Engineer: A leucine sits among lysines on a helix of our target, UPF0235 protein DRJ31_04150 from a Candidatus Verstraetearchaeota archaeon. We are pairing it with a nanobody, numbered sequentially along its chain.

The target is: MGFVEDLGKAVRVKVCVKPQSGEDRFSLEGDELVYYTVEPLVKGRANASLVKALTKTLKVPREHVNIIYGVRDSVKVVEVRGVTVEEVKKRLLEALKKL

The starting nanobody is: QVQLQESGGGLVQPGGSLRLSCAASGSISSQNEMGWYRQTPGNQRELVATINFMDLTEYADSLKGRFTISRENAENTVYLQMNSLKPEDTAIYYCKYDHNVLRRGSPDYWGQGTQVTVSS

Predicted starting complex, target first:
């Protein structure tokens, strides 16, 4: 199910970015991971916000977090290295519960 | 409403195995957690194992390696495989269903319990 896929050496996270919101936060809406950000979808600002949020949430270095699909689209696929799929799921769940 | 149907308990010799199952029916949430707790006379229910909608599992430290929880998503059924059973594992085993792990105050439901007895 879903928005987290294990590739062995990396983990992929599918996320829908909603820009120009009142805050930066993750949400689970239906079966989809959503990232709200105050940043606009221009000049990579929303992308940078997403990468920073994932870096912080997943406790990995910035260079281990790369948007590999959907750089110009609201639905993005992010590849994360240096962390197991189980750790990714746990840390995303913790971020989702902060609501 | 959610209904829980437990099965698989019984009498077994030390070193033996049992497999418990718990099927949930009714208004099932996609963000649930299910699991097993056990209780001996005079004690509080203690965690045995849980599995949530993301297939993340948690075990009581003392049981890790002997007990395995698994989930059949299409059937809303969880299983507890209990291996290398000891007399200390004798207890009533209760299935628990937590409706939504992402919402505070979400209702939970308990099964009626199934007896597991480990004796020679």
């Amino acid at each position: 199910m879903g928005f987290v896929e294990d590739l062995g050496k990396a983990v992929r996270v599918k996320v829908c970015v909603k820009p120009q919101s009142g805050e930066d936060r993750f949400s689970l809406e239906g079966d989809e991971l959503v990232y709200y950000t105050v940043e606009p979808l221009v000049k990579g600002r929303a992308n940078a916000s997403l990468v920073k949020a994932l870096t912080k949430t997943l406790k990995v270095p910035r260079e281990h977090v790369n948007i590999i699909y959907g750089v110009r689209d609201s639905v993005k696929v992010v590849e994360v290295r240096g962390v197991t799929v189980e750790e990714v799921k746990k840390r995303l769940l913790e971020a989702l519960k902060k609501l | 409403q959610v209904q829980l149907q437990e099965s698989g308990g019984g009498l077994v010799q030390p070193g033996g195995s049992l497999r418990l199952s718990c099927a949930a029916s009714g208004s099932i949430s996609s963000q649930n957690e299910m699991g097993w707790y056990r209780q001996t006379p005079g004690n509080q229910r203690e965690l045995v194992a849980t599995i949530n909608f993301m297939d993340l599992t948690e075990y009581a430290d003392s049981l890790k390696g002997r007990f395995t929880i698994s989930r059949e998503n299409a059937e809303n059924t969880v299983y507890l495989q209990m291996n290398s059973l000891k007399p200390e594992d004798t207890a009533i085993y209760y299935c628990k269903y937590d409706h939504n792990v992402l919402r505070r105050g979400s209702p939970d439901y308990w099964g009626q319990g199934t007896q597991v007895t480990v004796s020679s």

How do they meet?

Analyst: All structures and binding effects here are computed, not measured. That leucine is the target's L93, and the binder's CDR2 loop lies against it. Binder F53 touches target L28 and L93. Binder M54 meets target F3, K89 and L93, with a backbone hydrogen bond to K89, while binder L56 rests on target E86, K89 and K90. The binder's Q31 in CDR1 and L102 in CDR3 both reach target L28, on a strand.

Engineer: The first variant makes two swaps in the binder, S30→H and L102→E. What happens?

Analyst: Predicted affinity falls sharply, and no reliable pose emerges. S30 has no steady contact to lose, but L102 lies against target L28. A charged glutamate may suit that greasy neighbor poorly, though the histidine could share the blame.

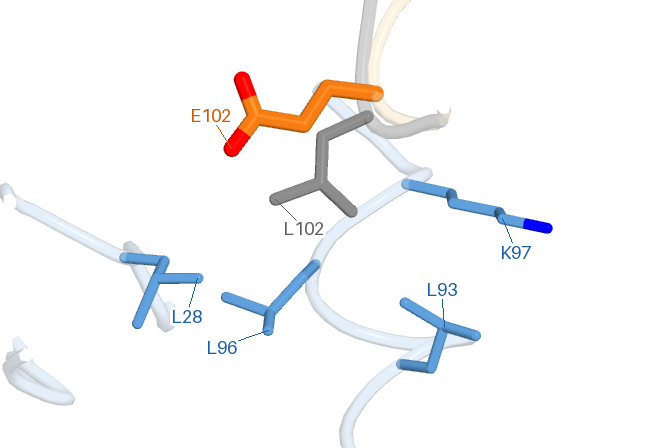
L102→E overlaid on the earlier pose near target L28 and L93, with the old side chain gray, the new one orange and target residues blue. Dashes in these pictures mark polar contacts in a single prediction; some don't hold up in repeat predictions, and the text doesn't count them.

Engineer: What about Q31→F, M54→P and L56→V?

Analyst: That variant is predicted to bind far worse, with its placement uncertain. All three original residues touch the target. Proline could distort the backbone that bonds to target K89, and valine has less reach than leucine, but their effects can't be separated.

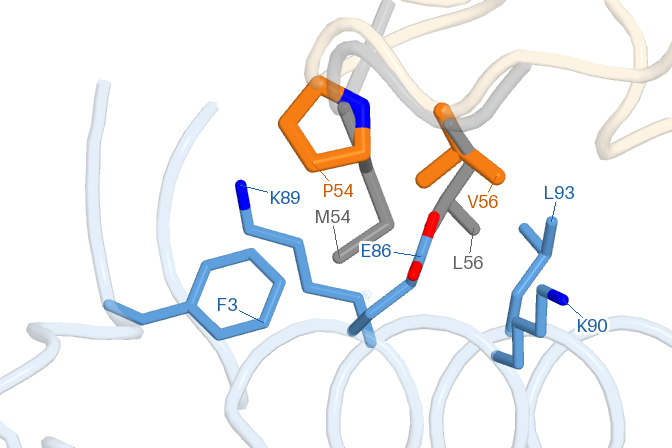
M54→P and L56→V overlaid on the earlier pose, beside target F3, E86, K89, K90 and L93.

Engineer: And S30→L with L56→F?

Analyst: Predicted affinity drops a long way, leaving no dependable pose. L56 fits against target E86, K89 and K90, whose side chains have hydrocarbon stems beneath their charged tips. A rigid ring may sit there less easily.

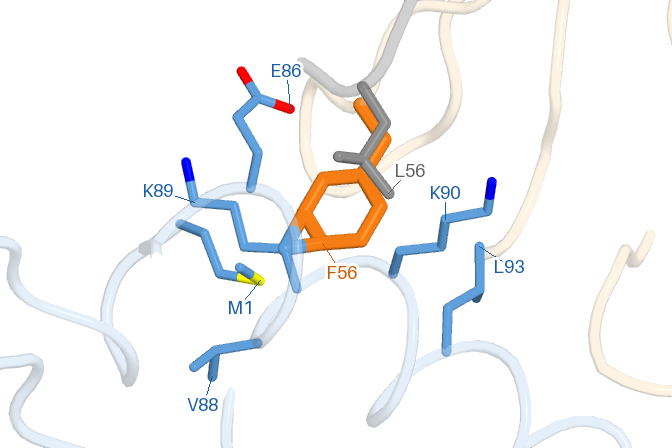
L56→F beside target E86, K89, K90 and L93.

Engineer: How do Q31→I and V101→W fare?

Analyst: The nanobody is predicted to bind much worse, and its position is unresolved. Q31 touches target L28, while V101 in CDR3 only grazes target L93 and K97. Tryptophan may be too big for that gap, or branched isoleucine may disturb CDR1.

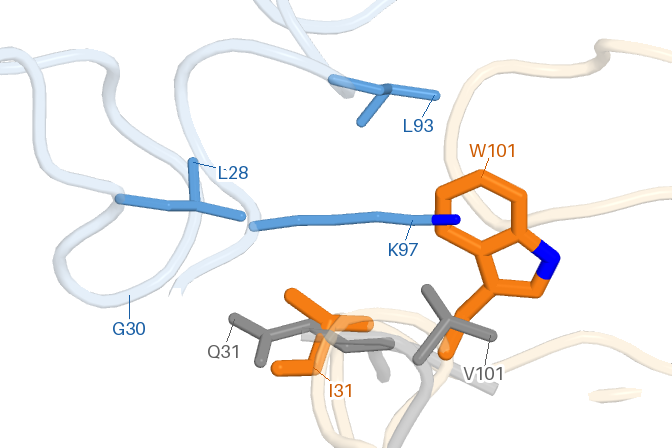
Q31→I and V101→W with target L28, G30, L93 and K97.

Engineer: Suppose we take Q31→N, N32→S and N52→L.

Analyst: Predicted affinity falls steeply, without a credible pose. Asparagine shortens the side chain facing target L28, but N32 has no steady contact and N52 only brushes target L93. Those contacts don't explain so large a loss.

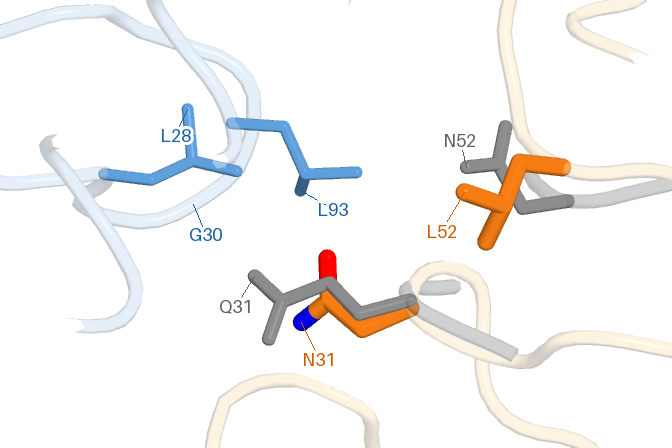
Q31→N and N52→L overlaid on the earlier pose, near target L28, G30 and L93.

Engineer: What comes of S30→R, N52→F and F53→M?

Analyst: This one is predicted to bind far worse and can't be placed with confidence. The ring of F53 spans target L28 and L93. Flexible methionine may cover them less well, and a new ring at binder position 52 could crowd the loop.

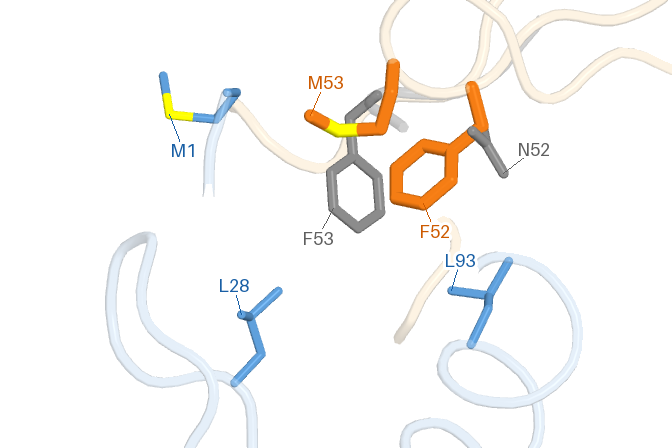
F53→M and N52→F overlaid on the earlier pose, with target M1, L28 and L93.

Engineer: And F53→V, M54→L and L56→M, all in CDR2?

Analyst: Predicted affinity falls heavily, and the pose is in doubt. Each swap stays hydrophobic, yet together they reshape the main contacts with the target's helix. Valine, in particular, seems too short to span target L28 and L93.

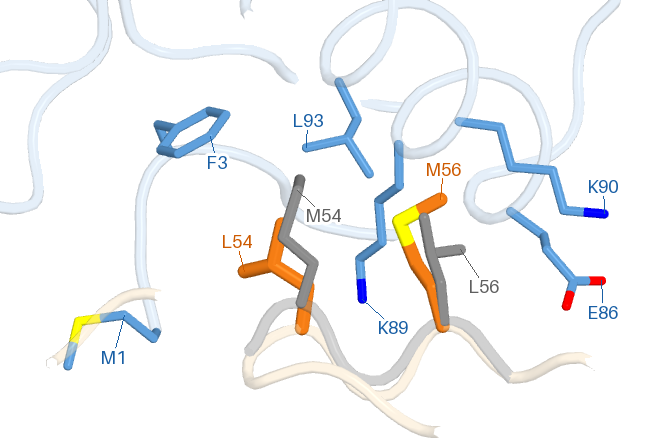
M54→L and L56→M overlaid on the earlier pose, beside target F3, E86, K89, K90 and L93.

Engineer: What does M54→I with L56→E do?

Analyst: It is predicted to bind much worse, with no trustworthy arrangement. Glutamate might seem a match for target K89 and K90, but the like-charged E86 is there too, and the leucine's packing is lost. Isoleucine also branches close to the backbone that bonds to K89.

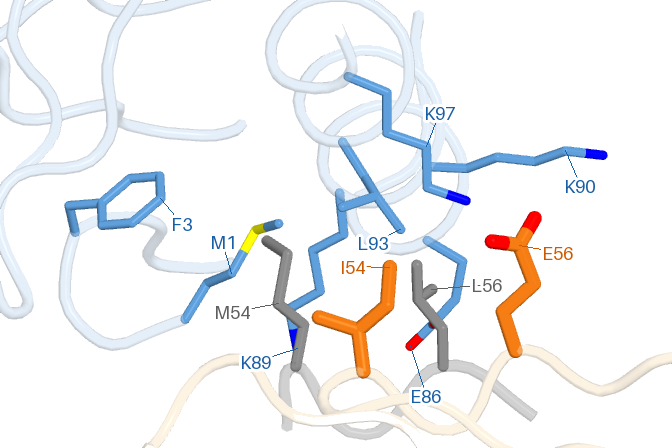
M54→I and L56→E with target F3, E86, K89, K90 and L93.

Engineer: How about M54→L, V101→I and S106→G?

Analyst: Predicted affinity is about unchanged, so the starting design remains the current lead. L54 keeps methionine's contacts and the backbone bond, and also reaches target M1. I101 presses against target L93, which valine only grazes, and position 106 makes no steady contact either way. The extra packing brings no net gain in this combination.

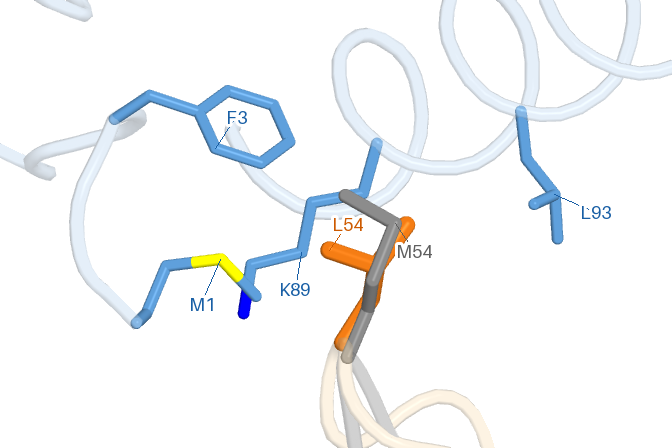
M54→L beside target M1, F3, K89 and L93.

Engineer: What follows from S30→A, V101→R and L102→F?

Analyst: Predicted affinity falls a great deal, and no pose is convincing. Arginine brings positive charge to a position near target K97 and hydrophobic L93. Phenylalanine broadens the side chain that meets target L28. Either could be costly.

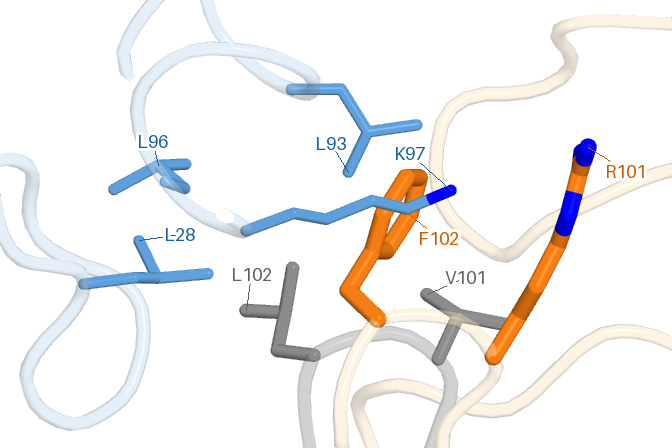
L102→F and V101→R overlaid on the earlier pose, near target L28, L93, L96 and K97.

Engineer: And F53→M, M54→A and L102→S?

Analyst: The variant is predicted to bind far worse, with no settled position. It removes the ring and shrinks two other hydrophobic side chains, plausibly leaving target F3, L28 and L93 poorly covered.

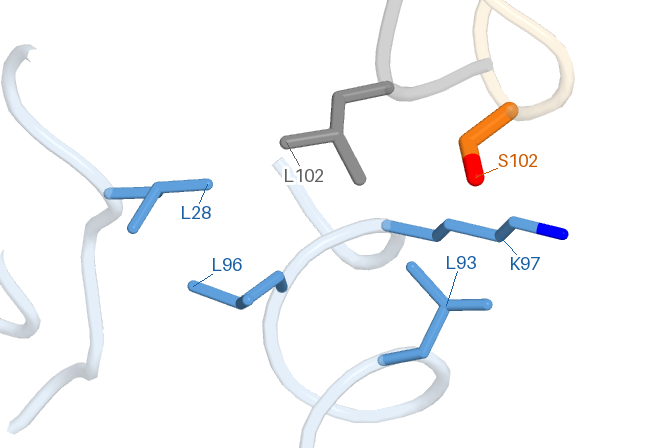
L102→S overlaid on the earlier pose, with target L28, L93, L96 and K97.

Engineer: What about S30→P and L102→G?

Analyst: Predicted affinity plunges, and the complex is ill defined. Glycine leaves no side chain to meet target L28, while proline constrains the CDR1 backbone. Either could account for the loss.

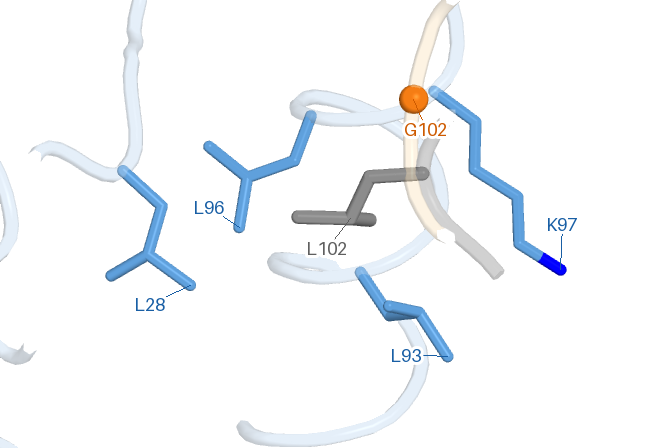
L102→G overlaid on the earlier pose, near target L28, L93, L96 and K97.

Engineer: How does the set F53→P, L56→Y and L102→F do?

Analyst: It is predicted to bind much worse and yields no firm pose. The ring over target L28 and L93 goes, while rings replace the leucines facing target L28 and the E86, K89 and K90 patch. Shape probably matters here as well as greasiness.

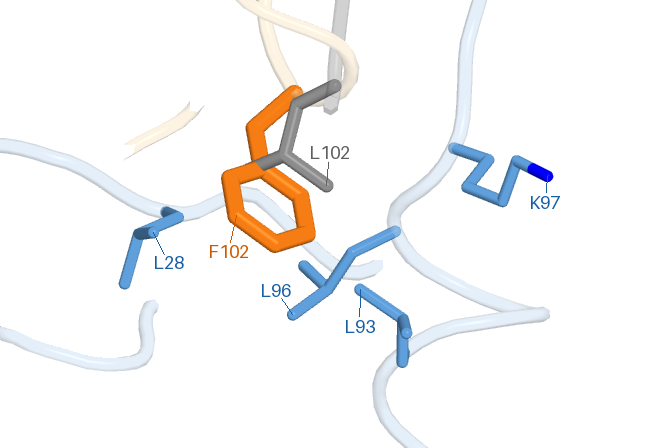
L102→F beside target L28, L93, L96 and K97.

Engineer: And Q31→G, M54→L and D108→A?

Analyst: Predicted affinity rises, and this becomes the current lead. L54 preserves the packing on target F3, K89 and L93 and the backbone bond. G31 only skims target L28, but the binder's neighboring S30 now touches target G30 and hydrogen-bonds to its backbone. Glycine may let CDR1 settle closer. Position 108 has no steady contact before or after, and no single swap can take the credit.

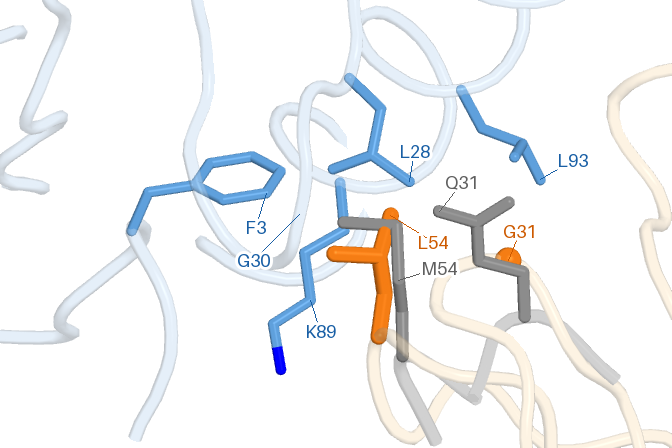
M54→L and Q31→G with target F3, L28, G30, K89 and L93.

Engineer: On that lead, what do L56→K and L102→M do?

Analyst: The result is predicted to bind far worse, and its placement is unreliable. Lysine at binder position 56 would face target K89 and K90, inviting repulsion despite nearby E86. In the current lead, L102 touches target L96 as well as L28, a fit methionine may not reproduce.

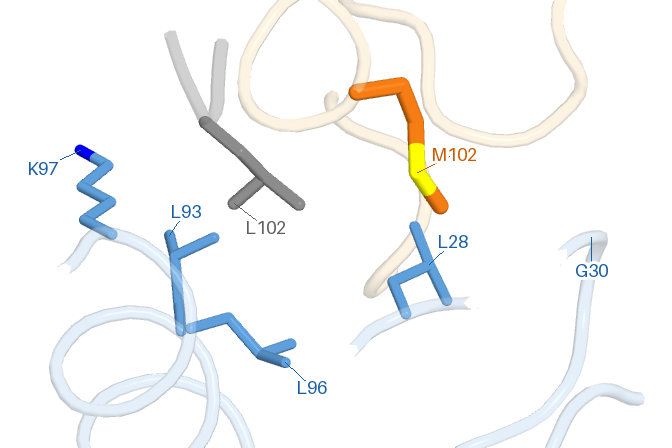
L102→M overlaid on the earlier pose, near target L28, L93, L96 and K97.

Engineer: What about S29→N and V101→I?

Analyst: This variant is predicted to bind better and takes over as the current lead. Isoleucine's extra carbon turns a glancing touch into packing on target L93, while position 29 has no steady contact with either side chain. That points toward I101, though it isn't tested alone and its earlier combination showed no gain.

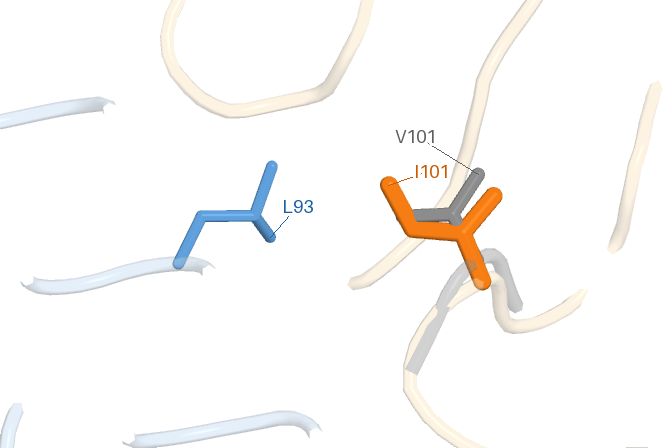
V101→I beside target L93.

Engineer: And F53→Y with I101→K?

Analyst: Predicted affinity falls sharply, with no secure pose, so the current lead stands. Both original residues lie against target L93. Tyrosine adds a hydroxyl and lysine a charge, and either may be costly to bury against leucine.

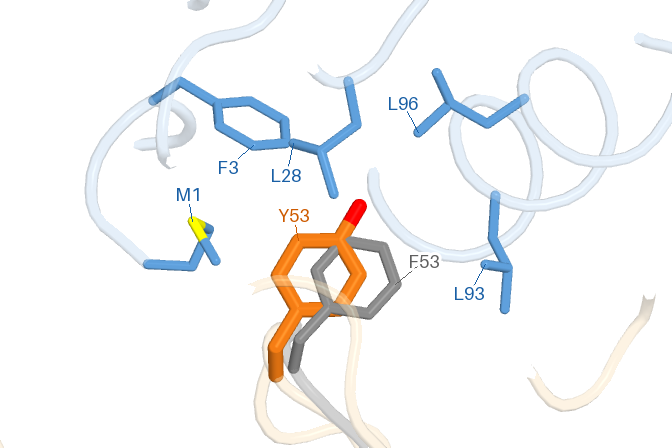
F53→Y overlaid on the earlier pose, with target F3, L28, L93 and L96.

Engineer: Which design comes out best overall?

Analyst: The one carrying S29→N, Q31→G, M54→L, V101→I and D108→A. It is predicted to bind far better than the start, with moderate confidence in the interface.

Its sequence is: QVQLQESGGGLVQPGGSLRLSCAASGSINSGNEMGWYRQTPGNQRELVATINFLDLTEYADSLKGRFTISRENAENTVYLQMNSLKPEDTAIYYCKYDHNILRRGSPAYWGQGTQVTVSS

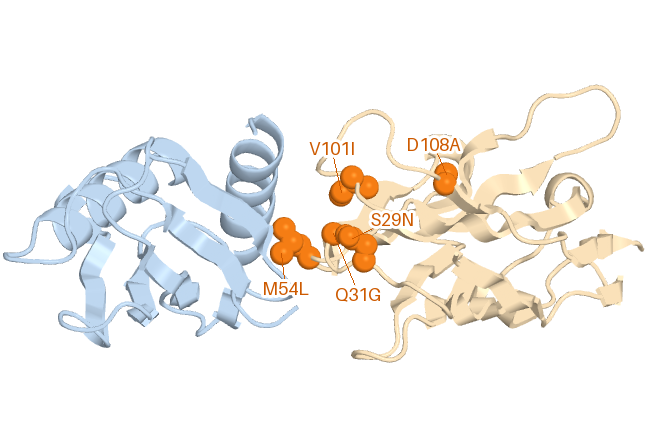
The final complex, with the target pale blue, the binder pale orange and side chains that differ from the start as orange spheres.

Engineer: So what does this target want from a binder?

Analyst: The predictions favor close hydrophobic cover of target L93 and L28. In the binder, that means phenylalanine at 53 across both, isoleucine at 101 on L93, and leucine at 102 on L28 and L96. Leucine or methionine at 54 meets target F3, K89 and L93 while keeping the backbone bond to K89, and leucine at 56 rests along target E86, K89 and K90.

At the edge, the favored design has glycine at 31 beside a serine at 30 that hydrogen-bonds to target G30 and D31, and binder R103 touches target L99.

The predictions disfavor variants with charges at binder positions 56, 101 or 102, rings at those same positions, tiny side chains at 54 or 102, or proline in CDR2. Every variant replacing S30, F53, L56 or L102 is predicted to bind far worse. Those swaps all come with others, so the safest reading is to keep these residues and make modest changes around them.